# Fitting a minibinder to glucose 1-dehydrogenase

A tryptophan, the only one in the site, offers its broad aromatic face among the helices and loops of this bacterial glucose 1-dehydrogenase surface. Tyrosines, methionines and several lysines complete the site, which is engaged here by a 65-residue minibinder. All structures and binding changes below are a computer model's predictions, not experimental observations.

Target sequence: MGLEIFSLEGKTALVTGGSKGLGEAIARALAGAGADIATCSRHLSELRQTADSIAKQTGRRILPVECDVTRRDQVEAMVKRTLDEFGKIDILVNNAGYARKDPMLQADDEYWNYVMAVNVTAPMYFCRAVGRHMAQRRYGKIINMGSLYSLKGSDGKAAYATTKGAVLQLTRSLALEWAKHNITVNCICPGSMYTPMNAAALSKPEIVEMLAKKIPMGRSGQPEELAGAAIFLASDASRYVTGAILSVDGGWAAS

Starting binder: SREEVEDDFLDELHELEEEFSLPDNPELDGLSIDEQIELFNELFEEMFEEFQEEIEEVDAEEANQ

The two are predicted to dock like this:
């Protein structure tokens, strides 16, 4: 069947930062394609509400786990909990992240260290722990979440942009190293997405007109429009795709 | 130019979107989703007012050229 290579039935996915935003959208998409999901954040109450919503919509098992991704022991515990619950991890999505404006002339060392810990070190922790498991099984699909600022500089957010550039190189390097283990490692770079958080702002006529000029496709995306990219990179449809950097941004980064 | 001011503003807006949508922002700890949306909109309105003033200044300068 032509579409079976996109199915995630029988797969287990670990999605970091799945309580809201794009992490929730990706977890929902992978569950909608048939995967059981383990997901984590620092705030278990929010995470449980999201997990319950996804489970009701999809009929899949969604395991919410409290985890501070900057703590190596909590990352290892998260991976162990996922393995204990589901027996395997086929898919890893590194989505947990943090950003703040921090102009360099007044740069805060504490912010620098924290954003490196969340955006770079935490993905490394998860890749290492999950990658050991995937290598033993000789199967894995890893998706790292980048940003527009993986590909472009950001005025006033050099630390954040540095971390998202680092994620690209982590993606490429692990793709090369782990090809022999049948593990693919790819990156999604989202653009502007309409969410409940920004809906009022993005609906103002002046903003709509500016976005229409700036984004080649003339609009912000819906979070559900990440689903195809996420399912593709998580599934066997992408078995020859590794080290790829995939923009889902309506053409913004290309311009 | 006007285009540069608009591009800078859209970058700032996207950066604000990322700050509030990323799951590990400690400045949002303890806020409900509705409180986070309210804070986002307050910050957005401040940025938008500054942008409008900047655009008026640029438009006035270009009209005098």
């Amino acid at each position: 069947m032509g579409l079976e290579i996109f199915s995630l039935e029988g797969k287990t996915a670990l999605v970091t930062g799945g309580s809201k935003g794009l992490g929730e959208a990706i977890a929902r998409a992978l569950a909608g394609a048939g995967a059981d999901i383990a997901t984590c954040s620092r705030h278990l109450s929010e995470l449980r509400q999201t997990a319950d919503s996804i489970a009701k919509q999809t009929g899949r098992r969604i395991l919410p786990v409290e985890c501070d991704v900057t703590r190596r022991d909590q990352v290892e515990a998260m991976v162990k909990r996922t393995l204990d619950e589901f027996g395997k991890i086929d898919i890893l999505v590194n989505n947990a992240g943090y950003a703040r404006k921090d102009p360099m002339l007044q740069a805060d060392d504490e912010y620098w260290n924290y954003v490196m810990a969340v955006n770079v070190t935490a993905p490394m922790y998860f890749c290492r722990a999950v990658g050991r498991h995937m290598a033993q099984r000789r199967y894995g699909k890893i998706i790292n979440m980048g940003s527009l600022y993986s590909l472009k500089g950001s005025d006033g957010k050099a630390a954040y942009a540095t971390t998202k550039g680092a994620v690209l190189q982590l993606t490429r390097s692990l793709a090369l190293e782990w090809a022999k283990h049948n593990i693919t490692v790819n990156c999604i770079c989202p653009g502007s997405m309409y969410t409940p958080m920004n809906a009022a702002a993005l609906s103002k006529p002046e903003i709509v007109e500016m976005l229409a000029k700036k984004i080649p496709m003339g609009r912000s995306g819906q979070p559900e429009e990440l689903a195809g990219a996420a399912i593709f990179l998580a599934s066997d449809a992408s078995r020859y795709v590794t080290g790829a950097i995939l923009s889902v941004d309506g053409g913004w980064a290309a311009s | 130019s006007r285009e540069e001011v608009e591009d800078d503003f859209l970058d700032e807006l996207h950066e604000l979107e990322e700050e509030f949508s990323l799951p590990d922002n400690p400045e949002l700890d303890g806020l409900s989703i509705d409180e986070q949306i309210e804070l986002f909109n307050e910050l957005f309105e401040e940025m938008f007012e500054e942008f409008q003033e900047e655009i008026e200044e640029v438009d006035a300068e270009e009209a005098n050229q």

The binder meets the target with two helices and the loop between them. Each mutant carries swaps in the binder and is compared with the best design so far, initially the starting sequence.

## 1. Asp24Ser + Phe40Val

The Asp24Ser + Phe40Val mutant is predicted to bind far more weakly than the starting design. In the binder's loop, Asp24 forms a salt bridge with target Arg42, hydrogen-bonds to Gly97 and rests against Val118. Serine loses all of these, keeping only a backbone hydrogen bond to target Tyr114.

In the second helix, Phe40 covers target Met197 and Asn198, whereas the smaller valine reaches only Met197. Both losses may contribute.

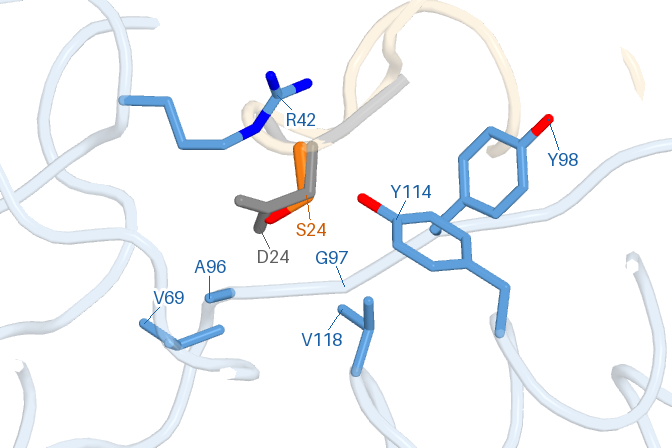
Asp24Ser near target Arg42, Gly97, Tyr114 and Val118, with the old side chain gray, the new one orange and target residues blue. These views use one predicted model apiece and draw its polar contacts as dashes; the text goes by what most predictions agree on, which may be fewer bonds.

## 2. Phe40Met + Asn41His

Predicted affinity after Phe40Met + Asn41His turns out lower. Methionine keeps the ring's contacts with target Met197 and Asn198, and His41 settles against target Ala200, which asparagine only grazes. Binder Glu17 loses its hydrogen bond to target Asn198. These small changes explain little, though a flexible methionine may fill the space less well than a rigid ring.

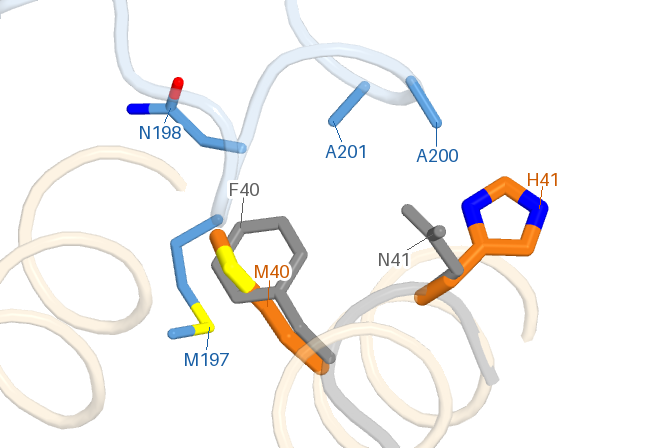
Phe40Met + Asn41His beside target Met197, Asn198, Ala200 and Ala201.

## 3. Glu15Asp + Asn25Thr

Glu15Asp + Asn25Thr leaves modelled binding about where it was. The shorter acid at position 15, in the first helix, trades hydrogen bonds to target Ser154 and Lys157 for one to Tyr149. It also forms a salt bridge with Lys157, as does binder Glu18, while binder Glu19 loses its own. Thr25 leans on target Tyr98 just as asparagine does. The interactions seem merely redistributed, and the starting design is retained.

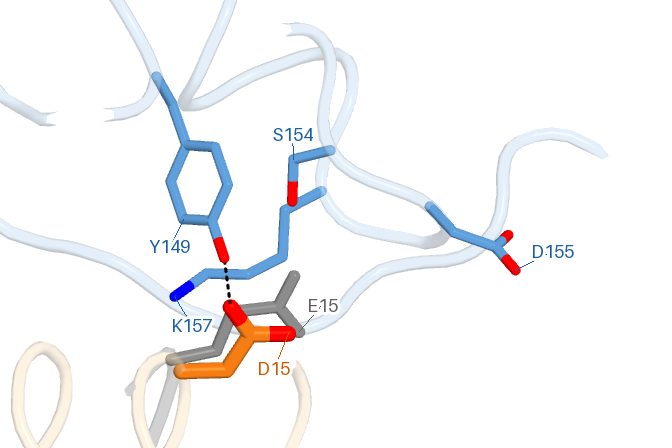
Glu15Asp with target Tyr149, Ser154, Asp155 and Lys157.

## 4. Glu15Pro + Leu22Val

Given Glu15Pro + Leu22Val, the binder is expected to hold the target less strongly. Proline still touches target Tyr149 and Lys157, but loses the glutamate's hydrogen bonds and may strain the helix. Binder Glu19 also loses its salt bridge to Lys157.

In the binder's loop, Leu22 nestles among target Gly97, Tyr98, Ala99 and Tyr160. Valine reaches only Gly97, probably leaving that pocket underfilled. Either swap could account for the decline.

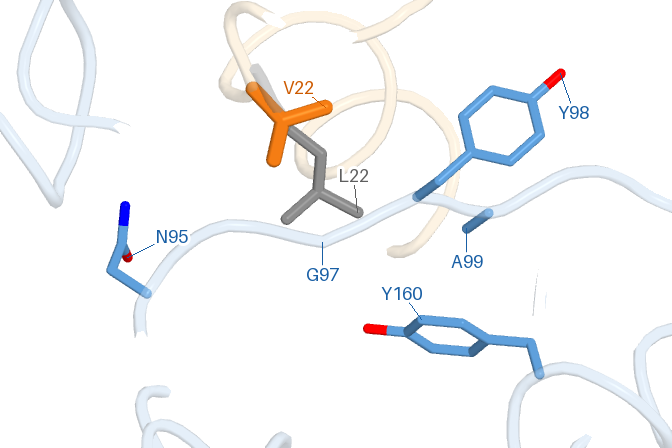
Leu22Val among target Gly97, Tyr98, Ala99 and Tyr160.

## 5. Ile37Leu + Phe48Tyr

For Ile37Leu + Phe48Tyr, computed binding is weaker than that of the best design so far. Both swaps lie in the second helix. Leu37 keeps contact with target Met197 but loses Pro196. Tyr48 stays against target Ile207, reaches Lys204 and hydrogen-bonds to Glu206, which phenylalanine simply touches. The contacts give no clear cause, but a new hydrogen bond need not be a net gain when its partners must first shed water.

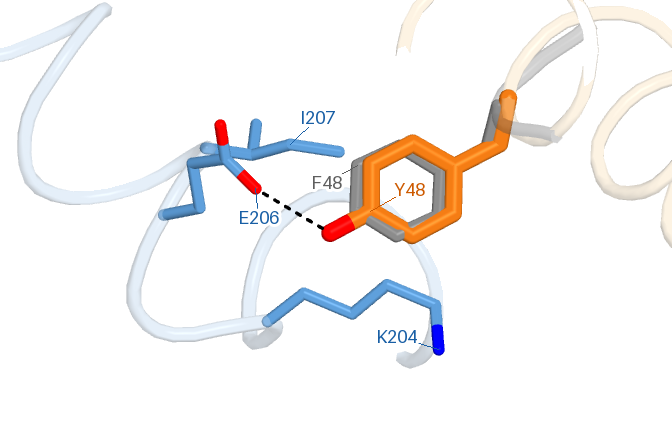
Phe48Tyr beside target Lys204, Glu206 and Ile207.

## 6. Asp11Tyr + Glu17Leu

Affinity following Asp11Tyr + Glu17Leu is predicted to fall. Asp11, in the first helix, only brushes the target. Tyrosine spreads across target Leu148, Tyr149, Lys214 and Trp252, and hydrogen-bonds to the tryptophan.

Leu17 touches target Asn198 and Leu202, but cannot replace the glutamate's hydrogen bonds to Ser192 and Asn198. Leaving those polar groups without a partner may cost more than the added contact returns.

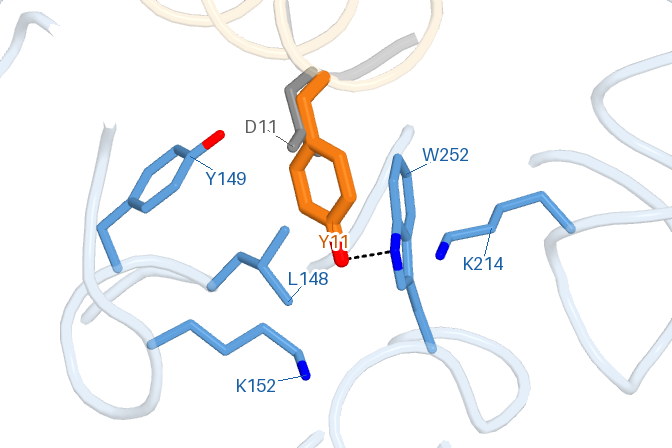
Asp11Tyr near target Leu148, Tyr149, Lys214 and Trp252.

## 7. Asp24Trp + Phe40Tyr

The modelled effect of Asp24Trp + Phe40Tyr is to reduce binding. Trp24 lies against target Arg42, Asp68 and Val118 and keeps the backbone-to-backbone bond with Gly97, but gives up the salt bridge and the other hydrogen bonds. Tyr40 touches the same residues as phenylalanine. Bulk appears a poor substitute for the acid at position 24, although the new hydroxyl at 40 may share the cost.

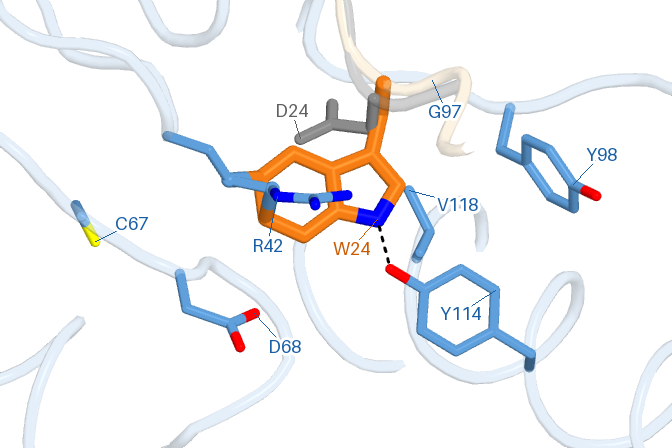
Asp24Trp near target Arg42, Asp68, Gly97 and Val118.

## 8. Leu22Tyr + Ser32Thr

With Leu22Tyr + Ser32Thr, the binder is predicted to grip the target more strongly. Tyr22 keeps all of leucine's partners, adds target Ala96 and hydrogen-bonds to Tyr160 and Lys164. The pocket seems to suit a ring that fills it and carries a hydroxyl to its polar groups.

Neither serine nor threonine at loop position 32 makes lasting contact, so tyrosine is the likelier source of the gain, though it is not tested alone. The gain comes even as binder Asp24 loses its salt bridge to target Arg42, and binder Glu17 its bond to target Asn198. Both swaps are carried forward.

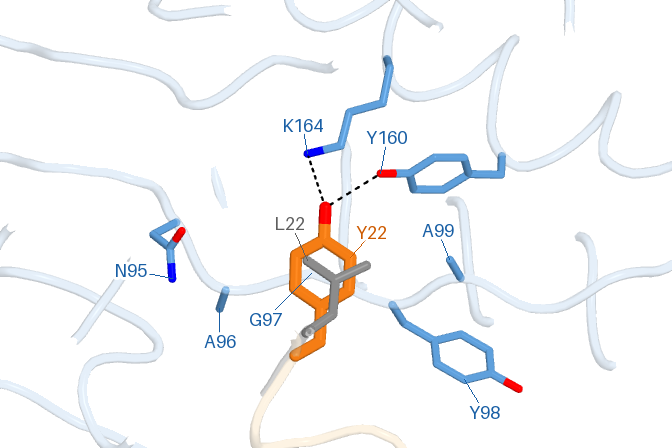
Leu22Tyr among target Ala96, Gly97, Tyr98, Ala99, Tyr160 and Lys164.

## 9. His14Phe + Pro23Asp

The His14Phe + Pro23Asp mutant shows stronger computed binding than the best design so far. Phe14, in the first helix, keeps histidine's contacts with target Leu148, Tyr149, Gly191 and Trp252, and adds Ser192. A nonpolar ring plausibly suits these largely hydrophobic surroundings.

In the loop, Pro23 simply touches target Gly17 and Lys20. Aspartate instead hydrogen-bonds to Ser19 and the backbone of Gly18 and Ser19, in the kind of glycine-rich turn that often cradles an anion. Binder Asp24 also regains its salt bridge to target Arg42. The credit cannot be divided, and both swaps are kept.

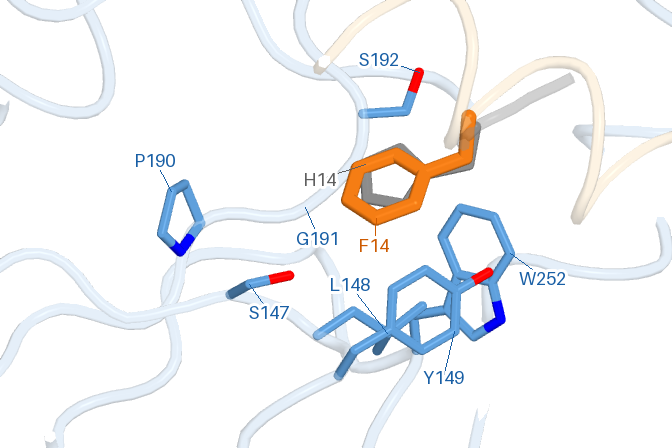
His14Phe among target Leu148, Tyr149, Gly191, Ser192 and Trp252.

## 10. Asp11Glu + Asn25Thr

Predicted affinity after Asp11Glu + Asn25Thr is essentially unchanged. The longer acid at position 11 still only skims target Tyr149 and Trp252. Thr25 keeps its contact with target Tyr98, and binder Glu27 gains a hydrogen bond to that tyrosine, while binder Glu17 loses one to the backbone of target Met193. Neither swap is adopted.

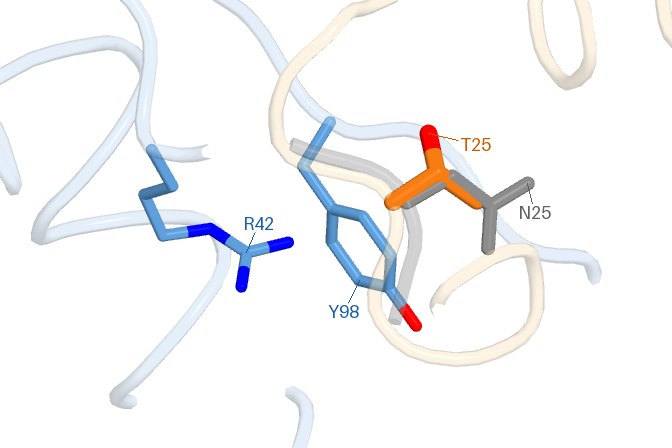
Asn25Thr with target Arg42 and Tyr98.

## 11. Glu15Asp + Glu17Met

What Glu15Asp + Glu17Met does, in the model, is weaken binding. Asp15 again forms a salt bridge with target Lys157, while binder Glu19 loses its own. Met17 preserves the contacts with target Ser192, Asn198 and Leu202, but not the hydrogen bonds to Ser192 and the Met193 backbone. Since Asp15 is tolerated in mutant 3, suspicion falls on position 17, where methionine, like leucine, supplies shape without the acid's polarity.

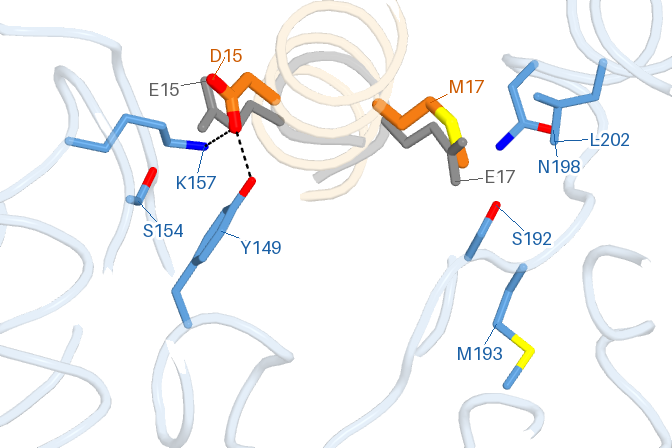
Glu15Asp + Glu17Met near target Tyr149, Lys157, Ser192, Met193 and Asn198.

## 12. Glu15Asp + Asn25Thr

If Glu15Asp + Asn25Thr is applied to the current design, it is expected to bind about as strongly. Asp15 keeps a hydrogen bond to target Tyr149 and exchanges those to Ser154 and Lys157 for a salt bridge with Lys157. Thr25 remains against target Tyr98. The pair is not kept, but it reinforces the inference that Met17 causes the previous decline.

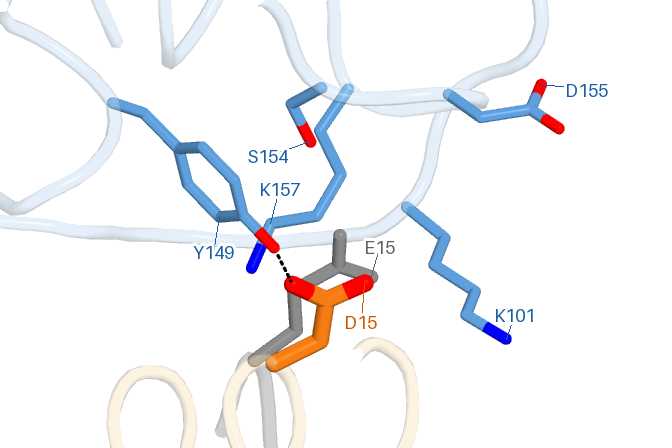
Glu15Asp with target Lys101, Tyr149, Ser154 and Lys157.

## 13. Asp11Glu + Glu15Asp

For Asp11Glu + Glu15Asp, predicted binding is on par with the best design so far, which stands. Glu11 makes only glancing contact with target Tyr149, and Asp15 again pairs with target Lys157. Both positions seem indifferent to the length of their acid.

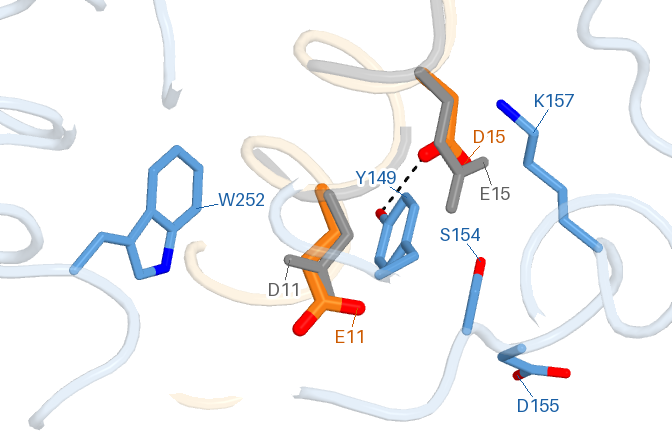
Glu15Asp + Asp11Glu near target Tyr149, Ser154, Lys157 and Trp252.

## 14. Gln52Lys + Glu53Ala

Computed affinity following Gln52Lys + Glu53Ala stays much the same. Gln52, in the second helix, only grazes target Glu206, and lysine finds no stable partner despite its complementary charge. Position 53 stays clear of the target with either side chain. The swaps probably lie too far out to matter and are set aside.

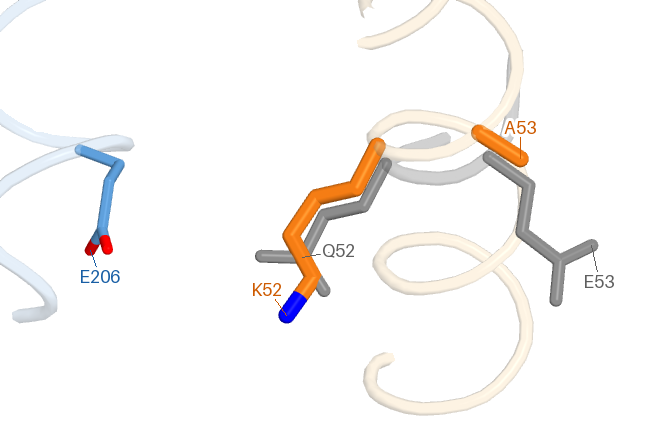
Gln52Lys + Glu53Ala with target Glu206.

## 15. Asp11Ile + Asp24Leu

Asp11Ile + Asp24Leu lowers predicted binding. Ile11 gains contact with target Trp252. Leu24 lies against target Arg42 and Val118 but cannot form the salt bridge, and binder Asp23 slips away from target Ser41. The lost acid at position 24 is a likely cause, consistent with mutants 1 and 7, though isoleucine may contribute.

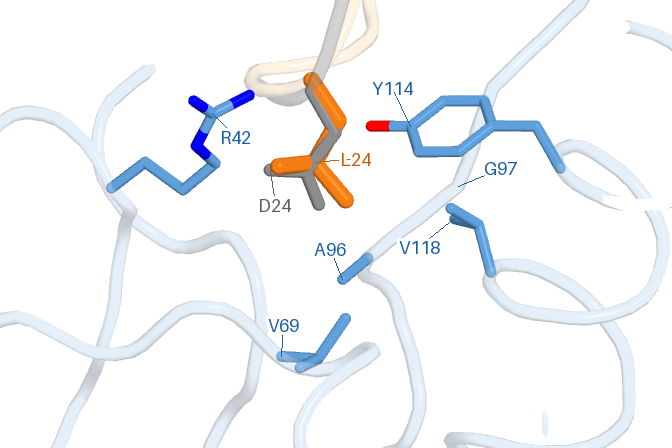
Asp24Leu near target Arg42, Gly97, Tyr114 and Val118.

## 16. Ser21Ala + Asn25Thr

Carrying Ser21Ala + Asn25Thr, the binder is expected to hold the target about equally well. Position 21, at the end of the first helix, only brushes target Lys20 with or without its hydroxyl. Thr25 again touches target Tyr98, and binder Glu27 again hydrogen-bonds to it, without evident benefit. Neither swap is retained.

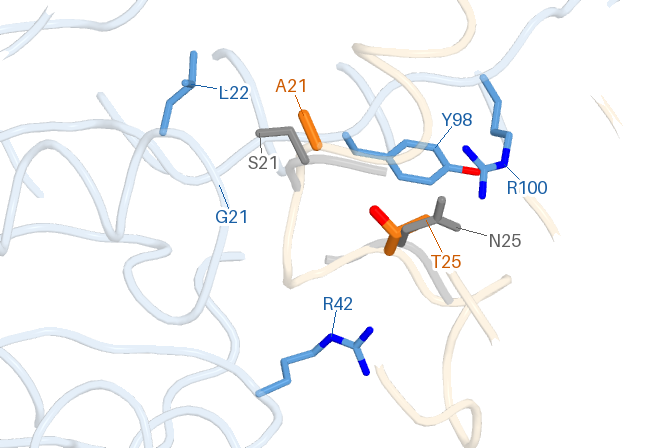
Asn25Thr + Ser21Ala near target Gly21, Arg42, Tyr98 and Arg100.

## 17. Asp11Ser + Asp29His

The Asp11Ser + Asp29His mutant roughly matches the best design so far in modelled binding, and does not replace it. Ser11 scarcely reaches target Tyr149. In the loop, His29 keeps the contact and hydrogen bond with target His43 but loses the salt bridge to Arg42. That bridge may be dispensable because binder Asp24 still pairs with the arginine.

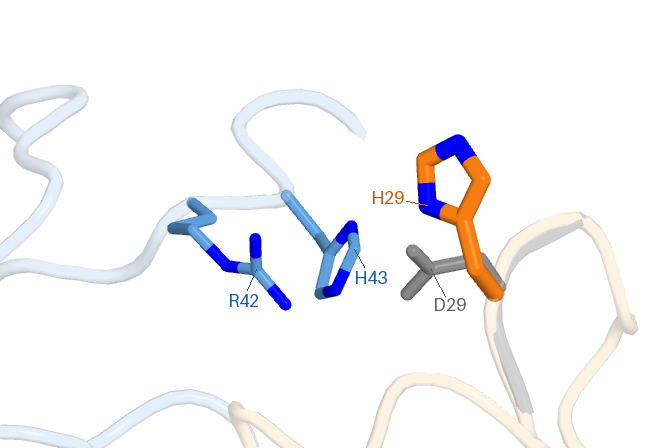
Asp29His beside target Arg42 and His43.

## What the target wants

The best design overall is mutant 9, which carries His14Phe + Leu22Tyr + Pro23Asp + Ser32Thr and is predicted to bind far more strongly than the starting design.

Final binder: SREEVEDDFLDELFELEEEFSYDDNPELDGLTIDEQIELFNELFEEMFEEFQEEIEEVDAEEANQ

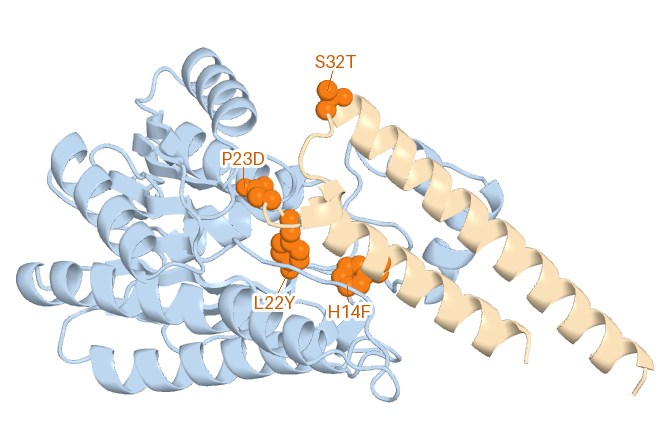
The final complex, with the target pale blue, the binder pale orange and side chains that differ from the start as orange spheres.

Because the swaps come in pairs, preferences at single positions remain inferences. The predictions favor two aromatic anchors on the binder: Phe14 beside target Tyr149 and Trp252, and Tyr22 reaching target Tyr160 and Lys164. They also favor acids with close polar partners: binder Glu17 at target Ser192 and the Met193 backbone, Asp23 at target Gly18 and Ser19, and Asp24 at target Arg42. Either acid serves at position 15, beside target Lys157.

Binder Ile37, Phe40 and Phe48 supply hydrophobic contact along the target's stretch from Pro196 to Ile207, and no mutant that alters them matches its parent. Binder Phe9, Leu10, Phe44 and Phe51 extend that contact, though they are untested. Positions 21, 25, 29, 52 and 53 tolerate the swaps tried, as does position 11 with small or acidic polar side chains.

The predictions argue against removing the acid at 17 or 24, shrinking the side chain at 22 or 40, and placing proline at 15. Added hydrophobic contact does not appear to repay the loss of a well-placed polar group.